A binder for this LXG domain-containing protein from Lysinibacillus faces a chemically mixed surface. The site is largely helical, with aliphatic and aromatic side chains interspersed among glutamines, threonines and aspartates, so covering its nonpolar parts also means accommodating their polar neighbors. Nothing here is measured in the laboratory: structures and effects alike are computational predictions.

The target sequence is: MYSIANFKILVDKQAEIDKIYQQCTHIIESTVTPKLQAEVDRLLKLIEDKLSKQGFTVTKTSTGLIANYQEATINVDKHSKNLEEWFYINLNSYAKDQVGIVLDMSPIMMPRISNQLDGYTDIIEQMTDTLKQAKSLQKACTNPTFIYKTQGNKVFQSAQDVVDYYFQA

The starting design, a helical minibinder of 72 residues, is: MTEEEMREKIRRVMKEMAEKYLDDPDPGALLAVYAVNFIREYLLAFGKGADEEEMEALVRREFLEARARLRR

Predicted structure:
């Protein structure tokens, strides 16, 4: 059993964390999600433009696009709807890969303290670190930027870099 | 990640904590820390807020069930 003072500290920190996450939920809906959709639209537009220039007939689908050139088919198809947007990219049976658009957490990175708090024996310190992480998430959501990841952990800073990686002429 | 995969992760992590804290008579504050961390993970994975009371109940249930199995 904790002291009354320590109990109050824990309760207050938990309440503050919960409030921040509730605020993040609203910010994600009002700001992050629309901007993420804009990044999705930009990526698909750049892919369409690139493949059209290369002679493909591009058809927009509800979840992405299909590009055809004779027997060749390139399928770009969305398979997640959450805070991350992931796409399968298939070139017939020759290549199958994934690219994702994710919220960039790097601008708010603190010194490398993992979510697993090795060496901590004090629950108050663990809750304090969690509060710092909640504040960092709130900052990232308020002014969101996005990075592009492949399944192989390659990271790009722009949609154009993704297009150049997959669809070089 | 699916919601089922998140629940499986919670079950696995709480089993590990039940093993580590098998004899702890008052794990409530530890469980509260894990609950808020899983709410963050839920928000990052799904873009929406988890129900705080449901998450706390899930974390507690998985911990206590795993600990009960280990004590048999």
């Amino acid at each position: 059993m904790y002291s009354i003072a320590n109990f109050k500290i824990l309760v207050d920190k938990q309440a503050e964390i919960d409030k921040i996450y509730q605020q993040c939920t609203h910010i994600i809906e009002s700001t992050v999600t629309p901007k993420l959709q804009a990044e999705v639209d930009r990526l698909l537009k750049l892919i369409e433009d690139k493949l059209s220039k290369q002679g493909f007939t591009v058809t927009k689908t509800s979840t992405g696009l299909i590009a055809n050139y004779q027997e060749a088919t390139i399928n770009v198809d969305k398979h997640s709807k959450n805070l991350e947007e992931w796409f399968y990219i298939n070139l017939n049976s020759y290549a199958k890969d994934q690219v994702g658009i994710v919220l960039d957490m790097s601008p708010i990175m603190m010194p490398r303290i993992s979510n697993q708090l090795d060496g901590y024996t004090d629950i108050i310190e663990q809750m304090t670190d969690t509060l710092k992480q909640a504040k960092s998430l709130q900052k990232a959501c308020t002014n969101p930027t996005f990075i592009y990841k492949t399944q192989g952990n390659k990271v790009f800073q722009s949609a154009q870099d993704v297009v150049d990686y997959y669809f070089q002429a | 990640m699916t919601e089922e995969e998140m629940r499986e992760k919670i079950r696995r992590v709480m089993k590990e904590m039940a093993e580590k804290y098998l004899d702890d008579p008052d794990p409530g504050a530890l469980l509260a820390v894990y609950a808020v961390n899983f709410i963050r993970e839920y928000l990052l994975a799904f873009g929406k807020g988890a129900d705080e009371e449901e998450m706390e109940a899930l974390v507690r249930r998985e911990f206590l069930e795993a600990r009960a199995r280990l004590r048999r």

Each candidate derives from the current lead, initially this design, and is compared with it. All mutations are in the binder.

The first candidate combines V33K and V36I in helix 2, where Val33 rests against target Gln126 and Met127, and Val36 against target Gln14 and Ile17. The pair is computed to be strongly unfavorable. No reliable binding pose emerges, perhaps because lysine brings charge against methionine or isoleucine crowds the interface.

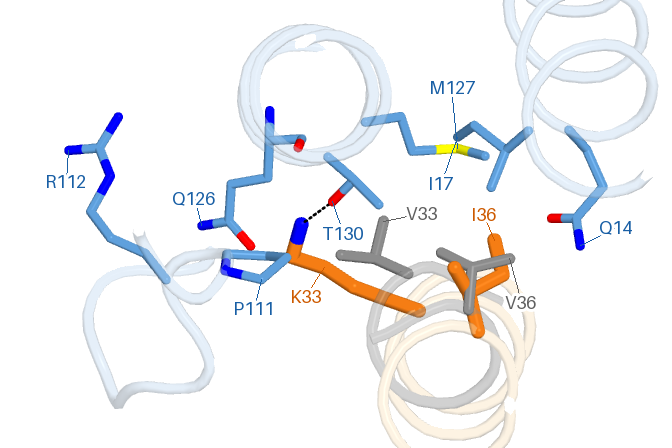
V33K and V36I near target Gln14, Ile17, Gln126 and Met127, with old side chains gray, new ones orange and target residues blue. Only one of the repeated predictions is pictured each time, with dashes for its possible hydrogen bonds; only those that persist from model to model count as bonds in the text.

A29D and R40H, in the same helix, replace an alanine that grazes target Tyr2, Leu10 and Ile123, and an arginine that lies on target Tyr21 and hydrogen-bonds to Gln133. This candidate is computed to be highly unfavorable, and its placement is uncertain. Aspartate may be costly to bury among nonpolar groups, while histidine lacks arginine's reach.

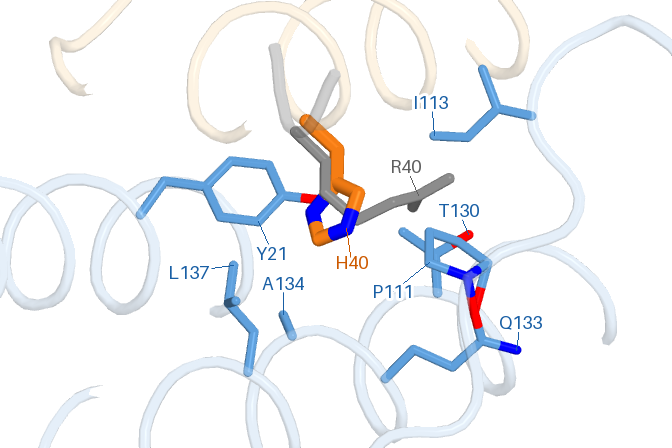
R40H with target Tyr21, Thr130, Gln133 and Leu137.

A29L and A32Y enlarge the same Ala29 together with Ala32, which lightly contacts target Gln14 and Met127. The effect is computed to be severely unfavorable. With no dependable complex to inspect, one can only infer that the helix lies too close to the target for this much bulk.

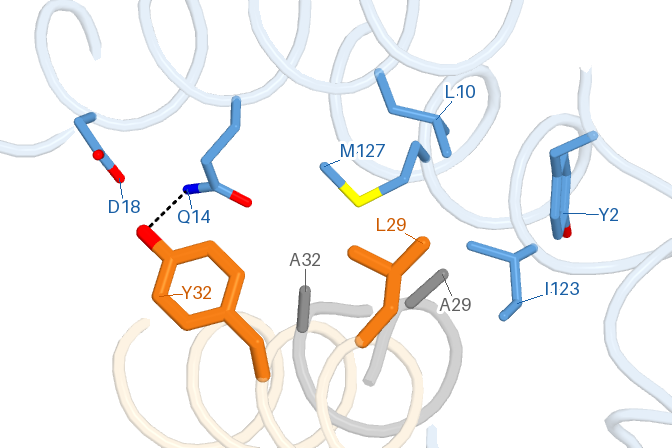
A29L and A32Y with target Tyr2, Leu10, Gln14, Ile123 and Met127.

N37T alters a helix 2 asparagine that skims target Thr130 and Gln133, and G49H a loop glycine whose backbone hydrogen-bonds to target Thr25. Together they are computed to be strongly unfavorable, leaving the binding mode undefined. Branched threonine may weaken the helix, or histidine may fit the loop poorly.

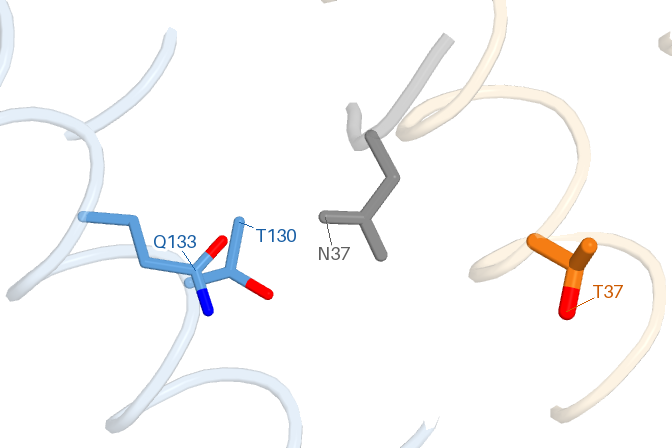
N37T, superimposed on the current lead's pose, with target Thr130 and Gln133.

A32P and R40H change the alanine beside target Gln14 and Met127 and the arginine on target Tyr21. The result is computed to be very unfavorable, with no settled pose. Proline probably disrupts helix 2, although the loss of arginine could also contribute.

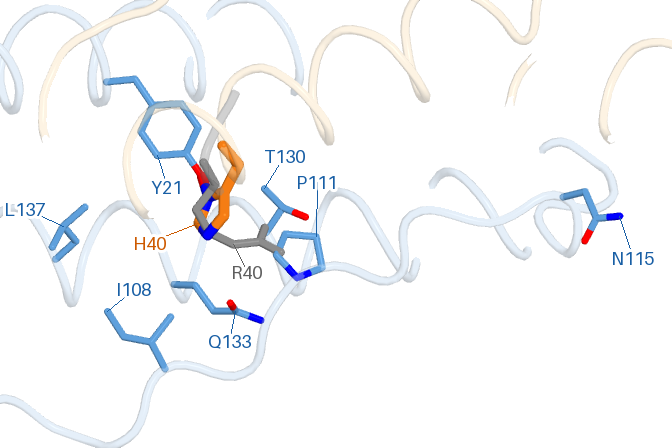
R40H with target Tyr21, Pro111, Gln133 and Leu137.

In the candidate bearing L44F and G47S, both original residues make marginal contacts, Leu44 in helix 2 with target Leu83 and Leu137, and Gly47 in the following loop with target Ile28 and Leu83. The combination is computed to be strongly unfavorable and yields no credible pose. Such light contacts do not explain so large an effect.

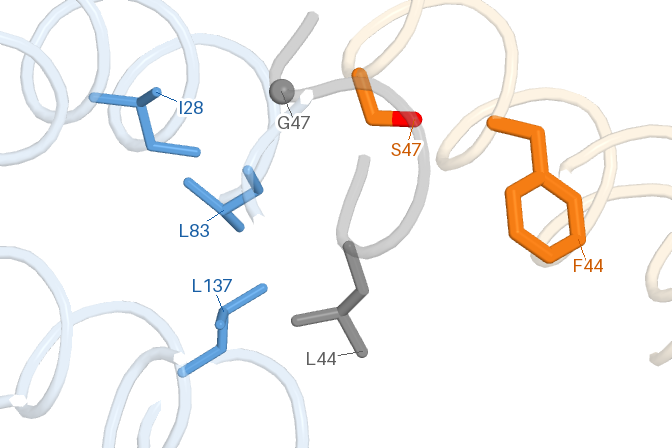
L44F and G47S, superimposed on the current lead's pose, with target Ile28, Leu83 and Leu137.

A32S, V36E and F46L all fall in helix 2. Ala32 and Val36 face the region around target Gln14, while Phe46 brushes target Asn82. The trio is computed to be highly unfavorable, and the binder cannot be reliably positioned. Placing glutamate against nonpolar target Ile17 is one plausible cost.

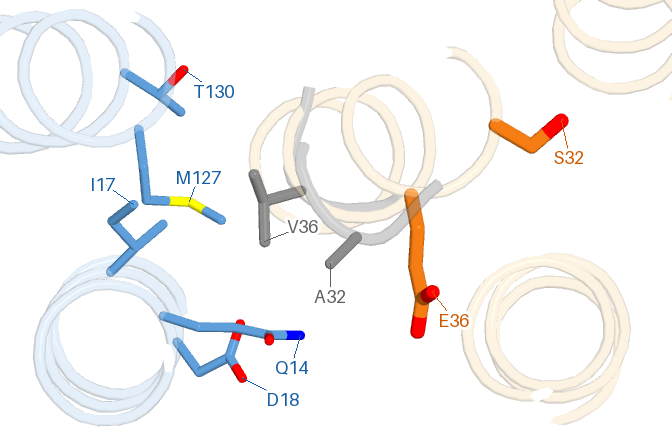
V36E and A32S, overlaid on the current lead's pose, with target Gln14, Ile17, Asp18 and Met127.

I39L, L44P and K48R replace an isoleucine resting on target Tyr21, the leucine near target Leu83 and Leu137, and a loop lysine grazing target Thr25. They are computed to be severely unfavorable. No trustworthy complex forms, and since the other mutations are conservative, proline within helix 2 is the likeliest cause.

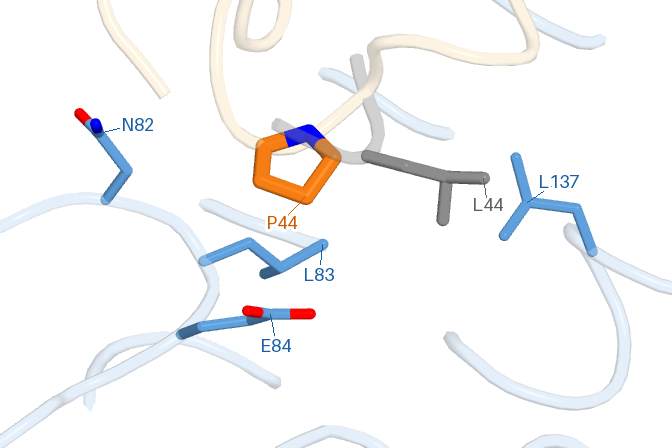
L44P, overlaid on the current lead's pose, with target Asn82, Leu83 and Leu137.

G49A modifies the glycine bonded to target Thr25, and E56R a helix 3 glutamate that hydrogen-bonds to target Gln14 but sits near negatively charged target Asp18. This pair is computed to be favorable and becomes the current lead. Ala49 keeps the backbone bond and adds contact with target Tyr21, while Arg56 forms a salt bridge with Asp18. Binder Val36, Leu43 and Lys48 also gain packing. Both the added methyl group and the switch from repulsion to attraction may help.

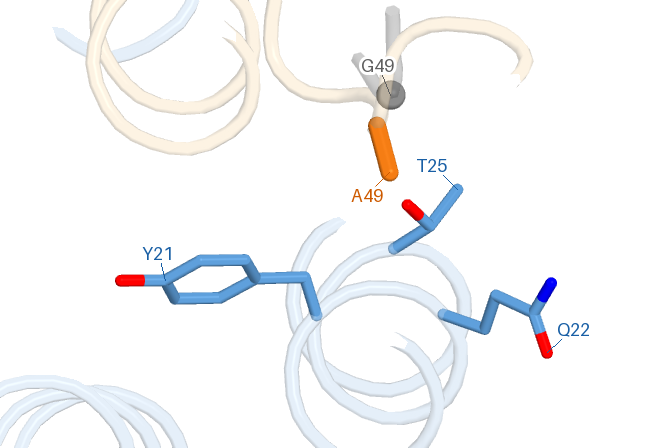
G49A with target Tyr21, Gln22 and Thr25.

K20T shortens a helix 1 lysine at the edge of target Gln116 and Leu117, and G47N replaces the glycine now skimming target Thr25, Ile28 and Asn82. The candidate is computed to be very unfavorable. Its pose is unresolved, possibly because the loop needs glycine's backbone freedom at position 47, as G47S also suggests, though neither mutation is tested alone.

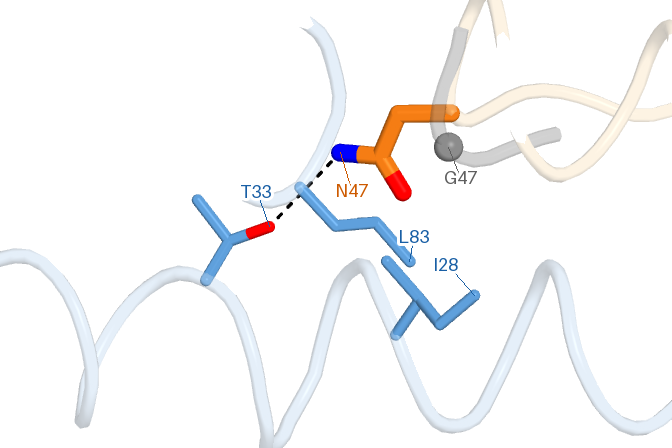
G47N with target Ile28, Thr33 and Leu83.

P27L, A49D and E52P come together next. Pro27 has no stable target contact, Ala49 meets target Tyr21 and Thr25, and Glu52 in helix 3 hydrogen-bonds to target Gln22 while lying against Asp18. The set is computed to be favorable and is carried forward. Asp49 keeps alanine's contacts and adds target Gln22, Pro52 rests on Asp18, and Leu27 remains unengaged, while Lys48 loses its packing on Thr25. Removing another negative charge beside Asp18 is a plausible explanation.

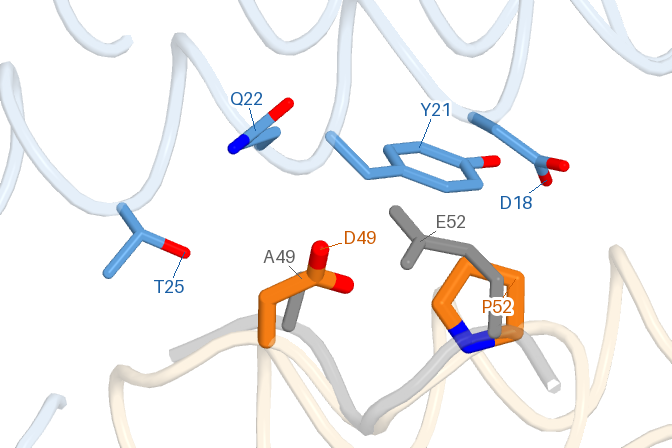
A49D and E52P with target Asp18, Tyr21, Gln22 and Thr25.

V36A trims a valine now seated against target Ile17, Met127 and Thr130, and D49A reverts the aspartate touching target Tyr21 and Gln22. Computed to be favorable, this candidate becomes the current lead. Ala36 makes only faint contacts, Ala49 retains those with Tyr21 and Thr25, and Lys48 regains its packing. A smaller residue 36 may let helix 2 settle better, or removing the charge at 49 may help.

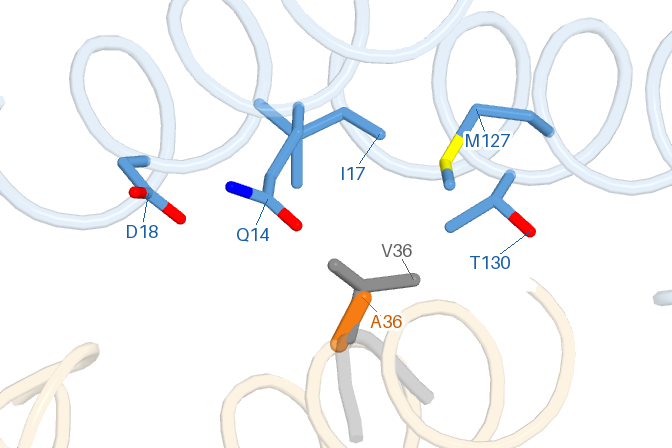
V36A with target Gln14, Ile17, Met127 and Thr130.

L44F and A45L enlarge a leucine now lying on target Met105 and Leu137 and an alanine whose backbone hydrogen-bonds to target Asn82. The effect is computed to be unfavorable. Phe44 trades Leu137 for target Leu83, Leu45 loses the hydrogen bond, and Lys48 no longer packs against Thr25. The added bulk may displace this end of helix 2.

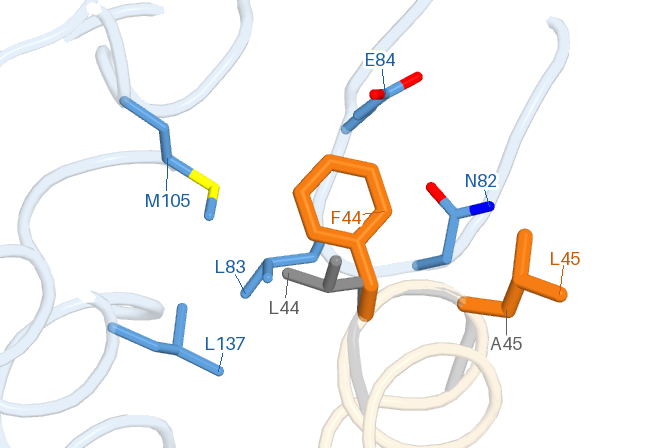
L44F and A45L with target Asn82, Leu83, Met105 and Leu137.

L44K replaces the same leucine, while R56E reverses the charge paired with target Asp18. The two are computed to be unfavorable. Lys44 still reaches Met105 and Leu137, and Glu56 hydrogen-bonds to target Gln14, but the salt bridge is gone. That loss, or a charge on the nonpolar patch, seems to outweigh hydrogen bonds gained elsewhere.

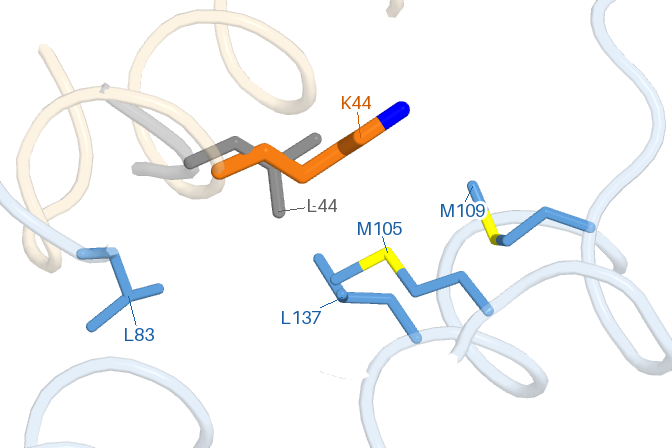
L44K with target Leu83, Met105, Met109 and Leu137.

D26P changes a loop aspartate that contacts target Tyr2 and Ile123, with a backbone hydrogen bond to Tyr2, and R56P replaces the arginine on target Gln14 and Asp18. This candidate is computed to be strongly unfavorable. Pro26 preserves the packing without the hydrogen bond, and Pro56 makes no lasting contact. Distortion of helix 3 may compound these losses.

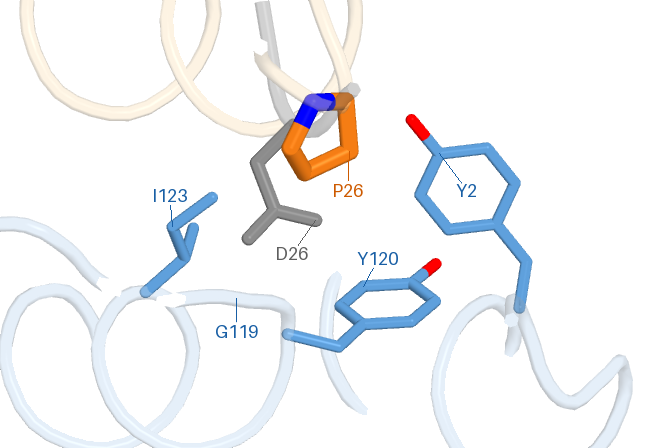
D26P with target Tyr2, Tyr120 and Ile123.

E3S, L43Q and R56K alter a helix 1 glutamate with no regular target partner, a leucine set against target Tyr21, Cys24 and Ile28, and the salt-bridging arginine. The outcome is computed to be highly unfavorable, and no dependable pose remains. Because lysine preserves the positive charge, polar glutamine in the nonpolar patch is the main suspect.

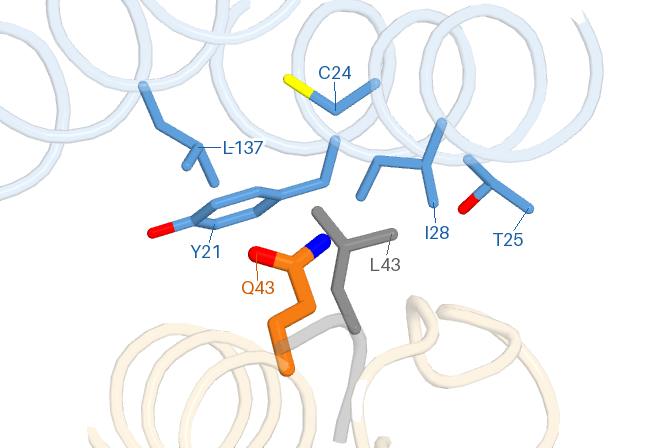
L43Q with target Tyr21, Cys24, Thr25 and Ile28.

The best design overall carries P27L, V36A, G49A, E52P and E56R, and is computed to be far more favorable than the start. Its sequence is: MTEEEMREKIRRVMKEMAEKYLDDPDLGALLAVYAANFIREYLLAFGKAADPEEMRALVRREFLEARARLRR

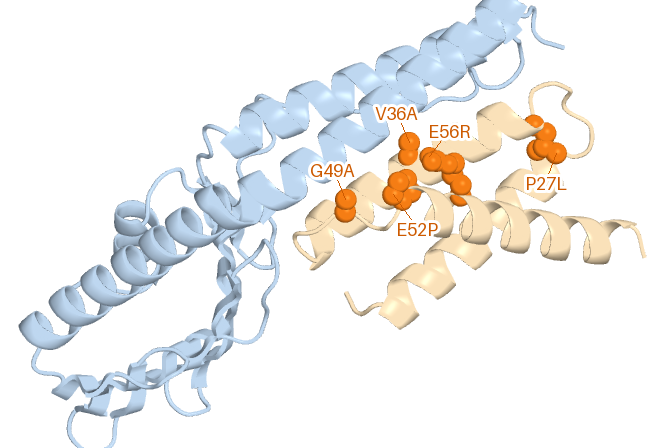
The final complex, with the target pale blue, the binder pale orange and side chains that differ from the start as orange spheres.

The predictions favor an interface carried by binder helix 2, with aliphatic side chains on the target's nonpolar patches: Leu30 on target Leu117 and Ile123, Val33 on target Met127, Ile39 and Leu43 around target Tyr21, and Leu44 on target Met105 and Leu137. Binder Arg40 also covers that tyrosine, and backbone hydrogen bonds link binder positions 26 and 29 to target Tyr2, 45 to Asn82 and 49 to Thr25. Near target Asp18, they favor arginine at 56 and an uncharged residue at 52. They also favor small residues, with alanine at 29, 32, 36, 45 and 49 and glycine at 47. They disfavor bulk at those positions, polar groups on the nonpolar patches and proline at 32, 44 or 56, although proline is accommodated at 52. Because every candidate combines mutations, each preference for a single position remains an inference.